Side-chain substitutions in a minibinder against a Nitrosomonas toxin

The target is a toxin from Nitrosomonas, or possibly one domain of it: MRCKVSKEARGDIREIGHYTQRKWGKDQRRNYLNDLNKKFGLLAENPLLGRRCDSIREGYFRFEYVSHVIFYKQEKDFIVISRVIHQSRDVKALLGETGKA

The starting design is a minibinder of 78 residues: QSLREQYEQAARAWVRLGNEYVAQGLFEKPEVRRGYLAGFIDFLKQRPLPKDLVKELRAKIKSPEIKAAFDAVVAAQQ

Folding the sequences together gives this model.
Amino acid sequence: MRCKVSKEARGDIREIGHYTQRKWGKDQRRNYLNDLNKKFGLLAENPLLGRRCDSIREGYFRFEYVSHVIFYKQEKDFIVISRVIHQSRDVKALLGETGKA
Amino acid sequence: QSLREQYEQAARAWVRLGNEYVAQGLFEKPEVRRGYLAGFIDFLKQRPLPKDLVKELRAKIKSPEIKAAFDAVVAAQQ
């Protein structure tokens, strides 16, 4: 199954990369982002790894990875990585009401 | 692929992921450990796995803590 990354998720990943590089340097940034991308592939191959989280937003799945939560939707022949949000953030406030049904 | 086959494939992926977390030293972090275990337990509770797959997966789990959680869910389904 193929994997697409939304515009919003690409922005999330850029911010993660900036933060990681500032705190731990370029090598750690590269390692973390590479491993994150491997997890996107894992989810594309196994969409049922994530939990449904319709209470946050209908049709969404969530998968916890290290310090972040990956949110994705399953389409016909691919998944869409919708957001990647730090676990400390209020996910319902970020996604629930602004995400529309 | 059937829903059953997809579920069993995801079970194998969960075990592989846990072993990776252990190998990377990430399971030492309480947030990672708690998040992984909660997710794996919730996943396993959705439906029982075939007994042959249970044996296979149990043998592949390298972490005693992950194995204990796996065993507890499997036992509750008997």

All structures and binding outcomes here come from computed predictions of the interface, not from measurement.

The first candidate takes the starting design as its template and changes Leu17 to Asn and Gly35 to Ala. Leu17, in helix 1, rests against the target's Lys39 and Phe63, while Gly35, in helix 2, grazes target Glu64. The candidate is predicted to bind far more weakly, and no reliable complex emerges. Losing a hydrophobic partner for Phe63 is a plausible cause, although the two effects cannot be separated.

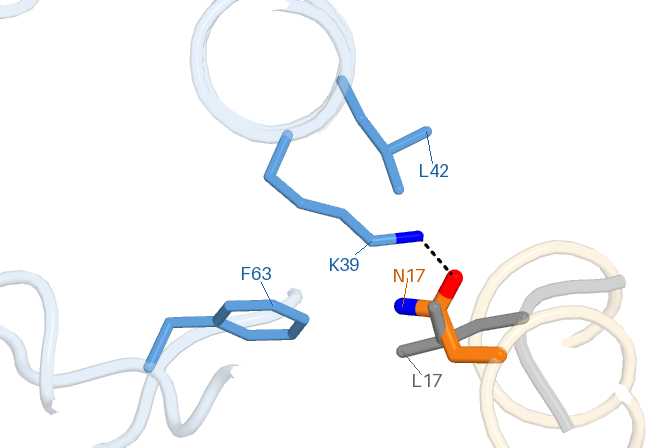
Leu17 to Asn, with the old side chain in gray, the new one in orange and target Lys39, Leu42 and Phe63 in blue. Each close-up shows one of several predicted models, with close polar atoms joined by dashes; a bond that most other predictions lack is treated as absent in the text.

The next substitution is Ala10 to Tyr, at a helix 1 position that lies against target Leu48. It is predicted to be severely damaging. The binder's placement becomes uncertain, probably because a phenol ring cannot fit where a methyl group sits.

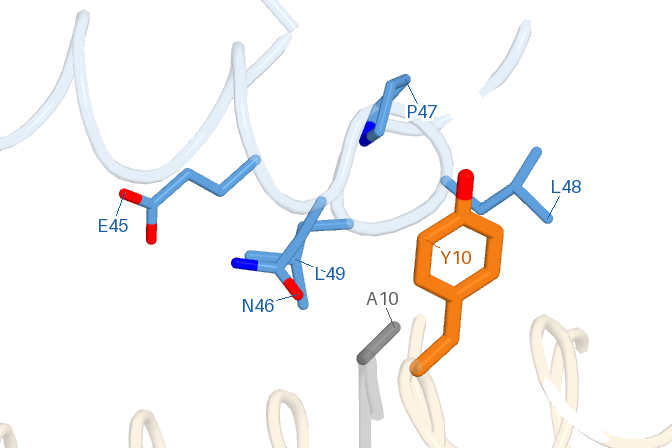
Ala10 to Tyr, with target Asn46, Leu48 and Leu49.

Gln9 to Asn shortens a helix 1 amide that only brushes target Asn46. Predicted binding is essentially unchanged, and the template is kept. Asn9 makes the same glancing contact, which suggests that neither amide contributes much.

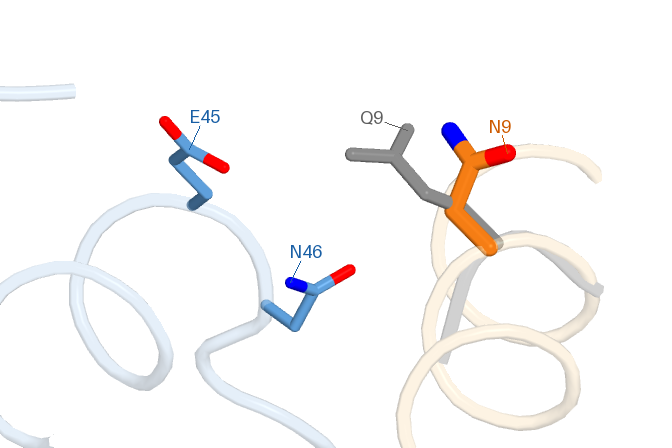
Gln9 to Asn, beside target Glu45 and Asn46.

One turn earlier, Gln6 to Phe replaces a polar residue in light contact with target Leu48. The result is a poorer predicted binder. No dependable complex is available to explain why, but a nearby leucine evidently does not ensure a gain from an aromatic ring.

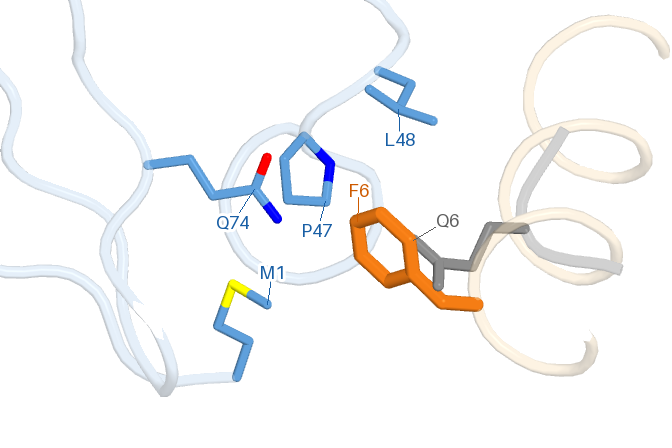
Gln6 to Phe, near target Pro47 and Leu48.

Leu26 to His, in a binder loop, is paired with Glu31 to Arg in helix 2. The original residues skim the target's Val66 and Gln87, respectively. The pair is predicted to be tolerated, without benefit, and is not adopted. His26 settles against Val66, Arg31 hydrogen-bonds to Gln87, and binder Tyr21 gains a hydrogen bond to the backbone of target Glu64. These gains may be offset by Arg31 approaching the positive target Arg62 and by binder Trp14 losing its packing with target Phe63.

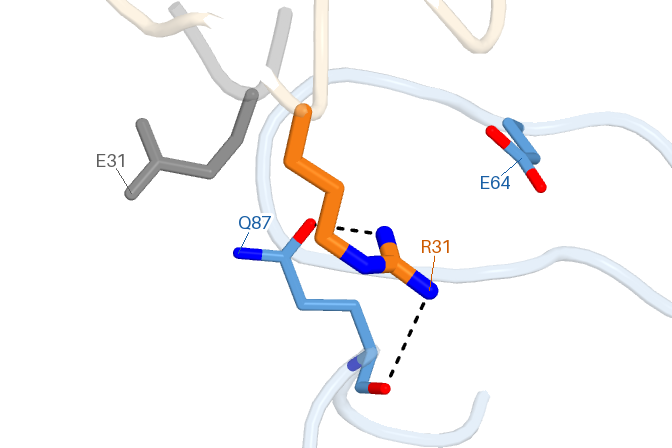
Glu31 to Arg, with target Glu64 and Gln87.

Another candidate combines Trp14 to Tyr with Asp42 to Ala. Trp14, in helix 1, covers the target's Leu49 and Phe63, and Asp42, in helix 2, forms a salt bridge with target Arg51. This design is predicted to bind more tightly and becomes the template. Tyr14 retains both hydrophobic partners, whereas Ala42 hardly reaches Arg51. The smaller ring may fit better, and the salt bridge seems dispensable here, but neither substitution can be credited alone.

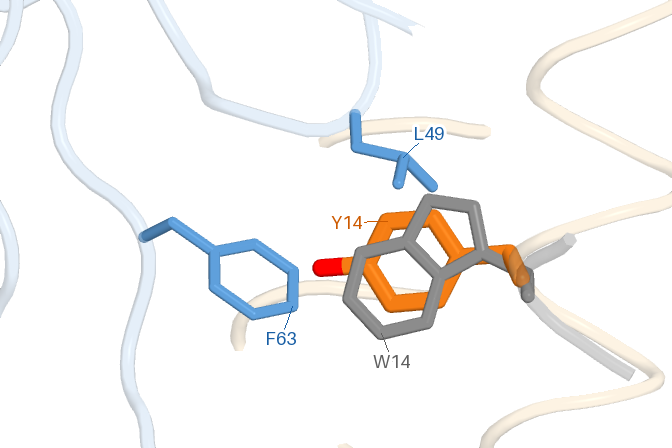
Trp14 to Tyr, with target Leu49 and Phe63.

Ala10 to Tyr is tried on this new template, where the alanine contacts both Leu48 and Leu49 of the target. The candidate scores far below the template and cannot be placed with confidence. The changes at binder positions 14 and 42 have apparently made no room for the ring.

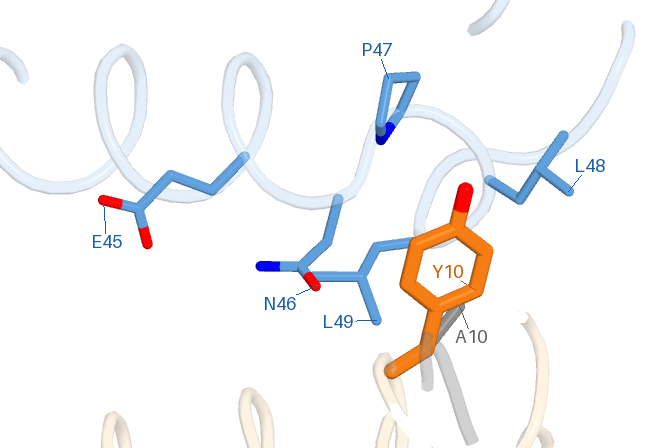
Ala10 to Tyr, alongside the target stretch from Glu45 to Leu49.

Tyr14 to Thr comes together with Glu31 to Trp. In the template, Tyr14 meets target Leu49 and Phe63, and Glu31 now leans on target Gln87. The combination is predicted to weaken binding greatly, leaving no convincing bound arrangement. Threonine is probably too short to cover the hydrophobic patch, though the bulky tryptophan could also contribute.

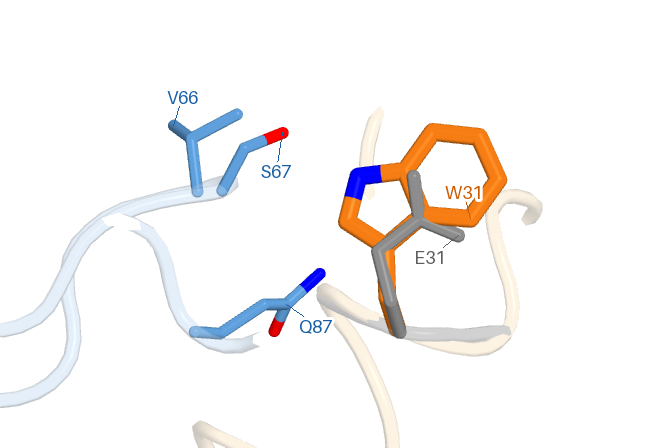
Glu31 to Trp, laid onto the template's pose, with target Val66, Ser67 and Gln87.

Gln24 to Lys alters a helix 1 residue that has no persistent contact with the target. The substitution is predicted to be advantageous and is carried forward. Lys24 forms a salt bridge with target Asp35, binder Glu20 gains another with target Lys39, and binder Leu17 and Tyr21 pick up packing against target Tyr65. Complementary charges at the rim seem to seat this part of the helix more closely.

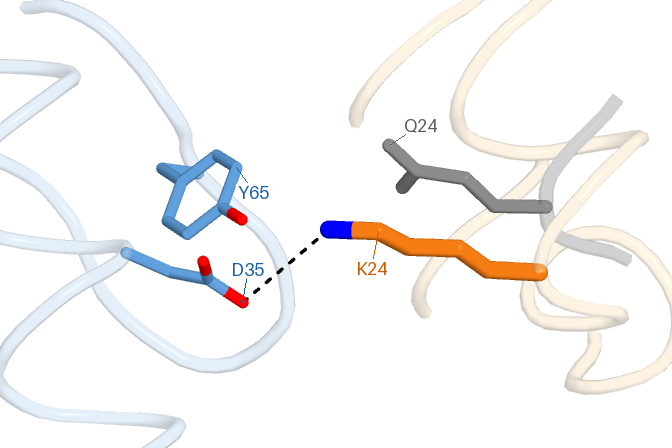
Gln24 to Lys, with target Asp35 and Tyr65.

Gly35 to Leu adds a side chain where helix 2 makes only marginal contact with target Glu64. This is a far better predicted binder, and it replaces the template. Leu35 reaches the target's Glu64, Ser67 and Gln87, while binder Gln6, Tyr21 and Ala42 gain packing against target Leu48, Val66 and Arg51, respectively. Leucine likely fills an empty space, even though its neighbors are polar, and may also steady the helix better than glycine.

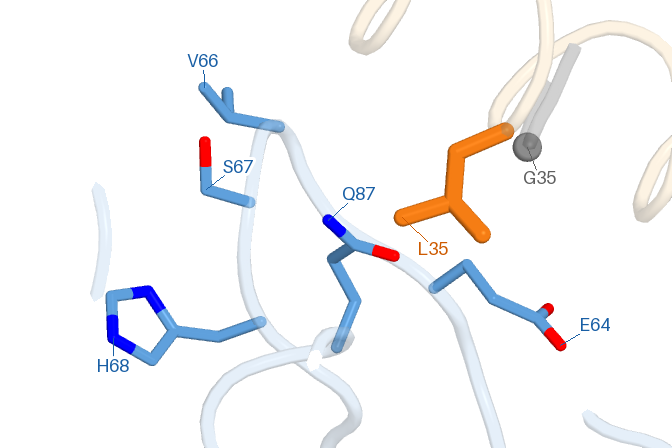
Gly35 to Leu, among target Glu64, Ser67, His68 and Gln87.

Tyr21 to Phe removes a hydroxyl from helix 1. The tyrosine lies against target Tyr65 and Val66 and hydrogen-bonds to the Val66 backbone. The candidate is predicted to bind much more weakly. Phe21 preserves the packing with both residues, so the missing hydrogen bond is the likeliest explanation.

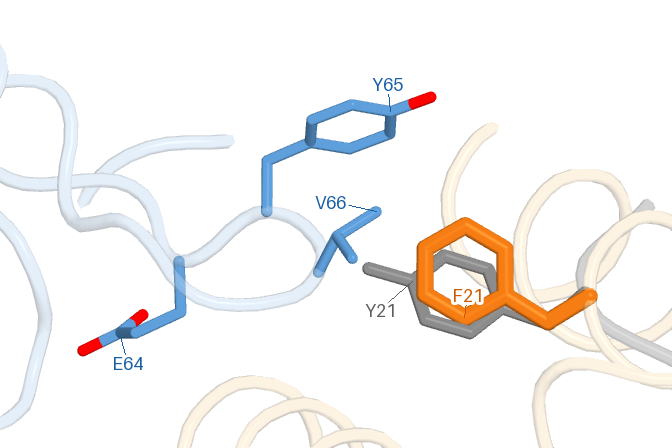
Tyr21 to Phe, with target Glu64, Tyr65 and Val66.

Near the start of helix 1, Leu3 to Tyr enlarges a residue that just reaches target Leu48. The predicted effect is neutral, so Leu3 stays. Tyr3 makes fuller contact with Leu48, but extra packing at this edge appears to be worth little.

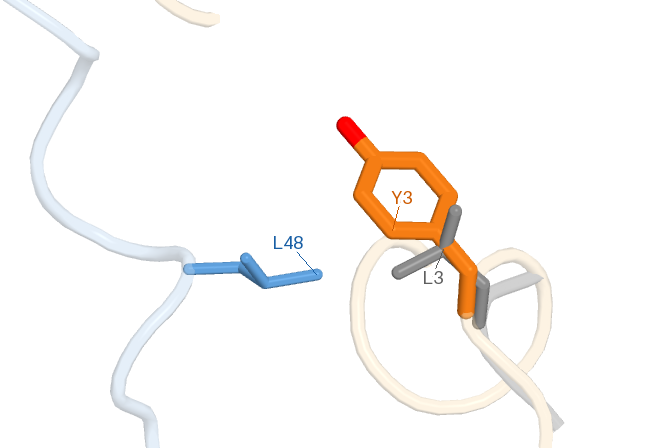
Leu3 to Tyr, beside target Leu48.

Val32 to Asp introduces a charge where helix 2 rests on target Val66. A far poorer predicted binder results. Asp32 still contacts Val66, and adds packing with target Ser67 and a hydrogen bond to target Gln87. These probably fail to repay the cost of stripping water from a carboxylate beside a hydrophobic residue.

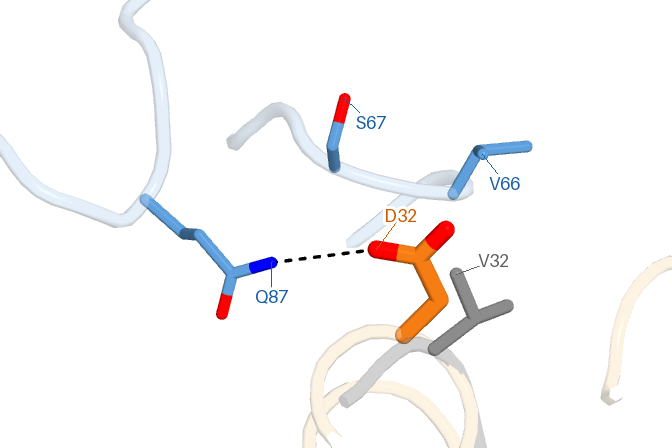
Val32 to Asp, with target Val66, Ser67 and Gln87.

Ala10 to Val and Leu17 to Val are made together in helix 1. Ala10 sits against target Leu48 and Leu49, and Leu17 spans target Lys39, Phe63 and Tyr65. The pair is predicted to be highly damaging, with no well-defined complex. Crowding at position 10, shorter reach at position 17 and valine's modest helix propensity could each play a part.

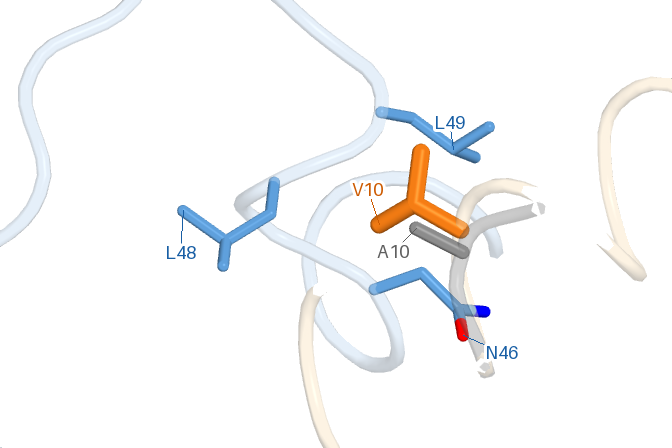
Ala10 to Val, laid onto the template's pose, with target Asn46, Leu48 and Leu49.

The following candidate carries Leu3 to Trp and Ala10 to Met. Leu3 lightly touches target Leu48, whereas Ala10 is tucked against both that residue and target Leu49. The design scores far below the template, and its bound position is unresolved. Since position 3 accepts tyrosine, suspicion falls mainly on the longer side chain at position 10, although tryptophan is not tested alone.

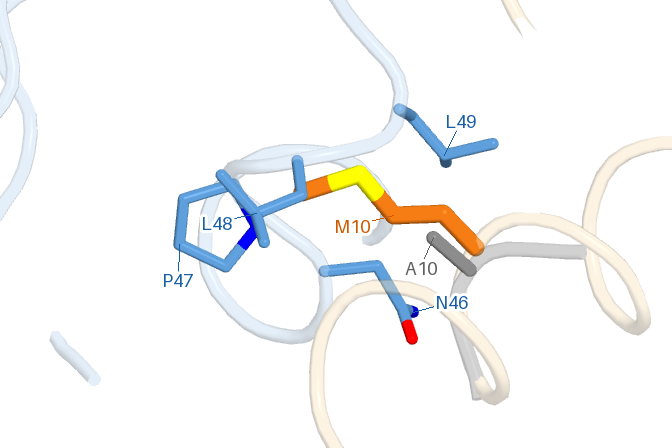
Ala10 to Met, with target Asn46, Pro47, Leu48 and Leu49.

Ala10 to Phe offers the same two target leucines a nonpolar ring in place of the methyl group. It is predicted to weaken binding drastically and gives no trustworthy complex. Phenylalanine thus behaves like tyrosine, pointing to size rather than polarity as the obstacle.

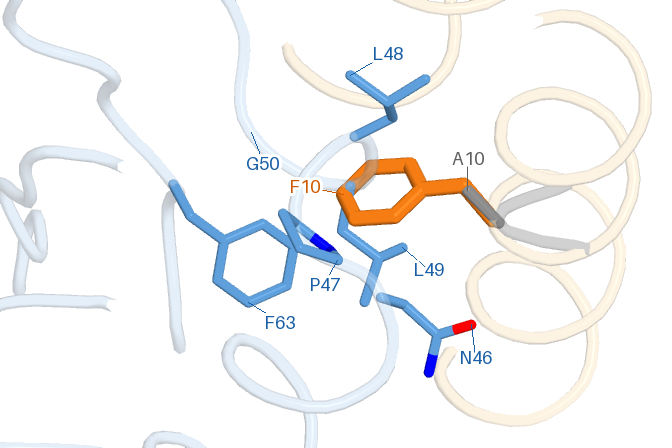
Ala10 to Phe, with target Leu48, Leu49 and Phe63.

Gln9 to Arg is combined with Phe43 to Tyr. Gln9 grazes target Asn46, and Phe43, in helix 2, lies at the fringe of target Leu48 and Leu49. This candidate is predicted to bind far more weakly. Arg9 hydrogen-bonds to Asn46 and the backbone of target Glu45, and Tyr43 presses on Leu49, but binder Ala13 loses its packing with that leucine. The new contacts may shift helix 1 from its seat, though which substitution is responsible is unclear.

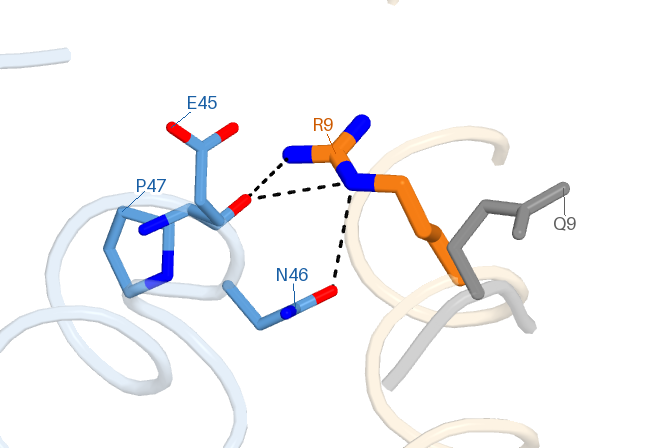
Gln9 to Arg, with target Glu45, Asn46 and Pro47.

Val32 to Leu lengthens the hydrophobic side chain facing target Val66. The substitution is predicted to be very damaging. Leu32 keeps that contact and binder Ala13 gains one with target Asn46, but binder Gln6, Ala10 and Tyr14 lose their packing with target Leu48, Leu49 and Phe63, respectively. The extra bulk appears to tilt the binder, loosening a distant part of the interface.

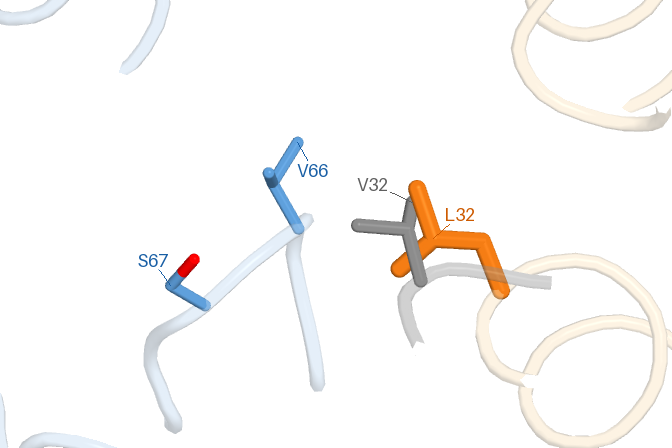
Val32 to Leu, with target Val66 and Ser67.

The best design overall carries Trp14 to Tyr, Gln24 to Lys, Gly35 to Leu and Asp42 to Ala. It is a far better predicted binder than the starting design, and its interface is modelled with confidence.

Its sequence is: QSLREQYEQAARAYVRLGNEYVAKGLFEKPEVRRLYLAGFIAFLKQRPLPKDLVKELRAKIKSPEIKAAFDAVVAAQQ

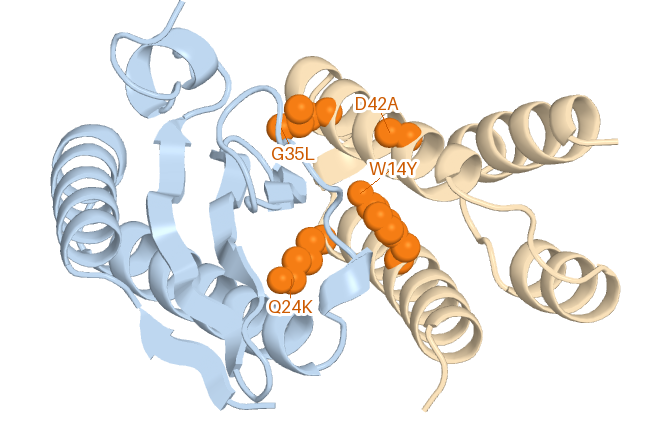
The final complex, with the target in pale blue, the binder in pale orange and the side chains that differ from the start as orange spheres.

Against this target, the predictions favor a binder whose first helix lies closely along the target's Leu48, Leu49, Phe63 and Tyr65. On the binder, this means alanine at position 10, an aromatic ring at 14 and probably leucine at 17, supported by Gln6 and Ala13. Position 21 calls for tyrosine, whose hydroxyl can bond to the backbone of target Val66. At the rim, binder Glu20 and Lys24 complement the charges of target Lys39 and Asp35. On helix 2, the preference is for a compact valine at 32 and a space-filling leucine at 35, while alanine suffices at 42.

The predictions argue against enlarging binder position 10, adding length or negative charge at 32, removing the hydroxyl at 21 and placing phenylalanine at 6. Short replacements at 14 and 17 also look unfavorable, though they are tested only in pairs. Added contacts at positions 3, 9, 26, 31 and 43 bring no predicted gain in the candidates tried, so a new contact seems most useful when it leaves the existing packing intact.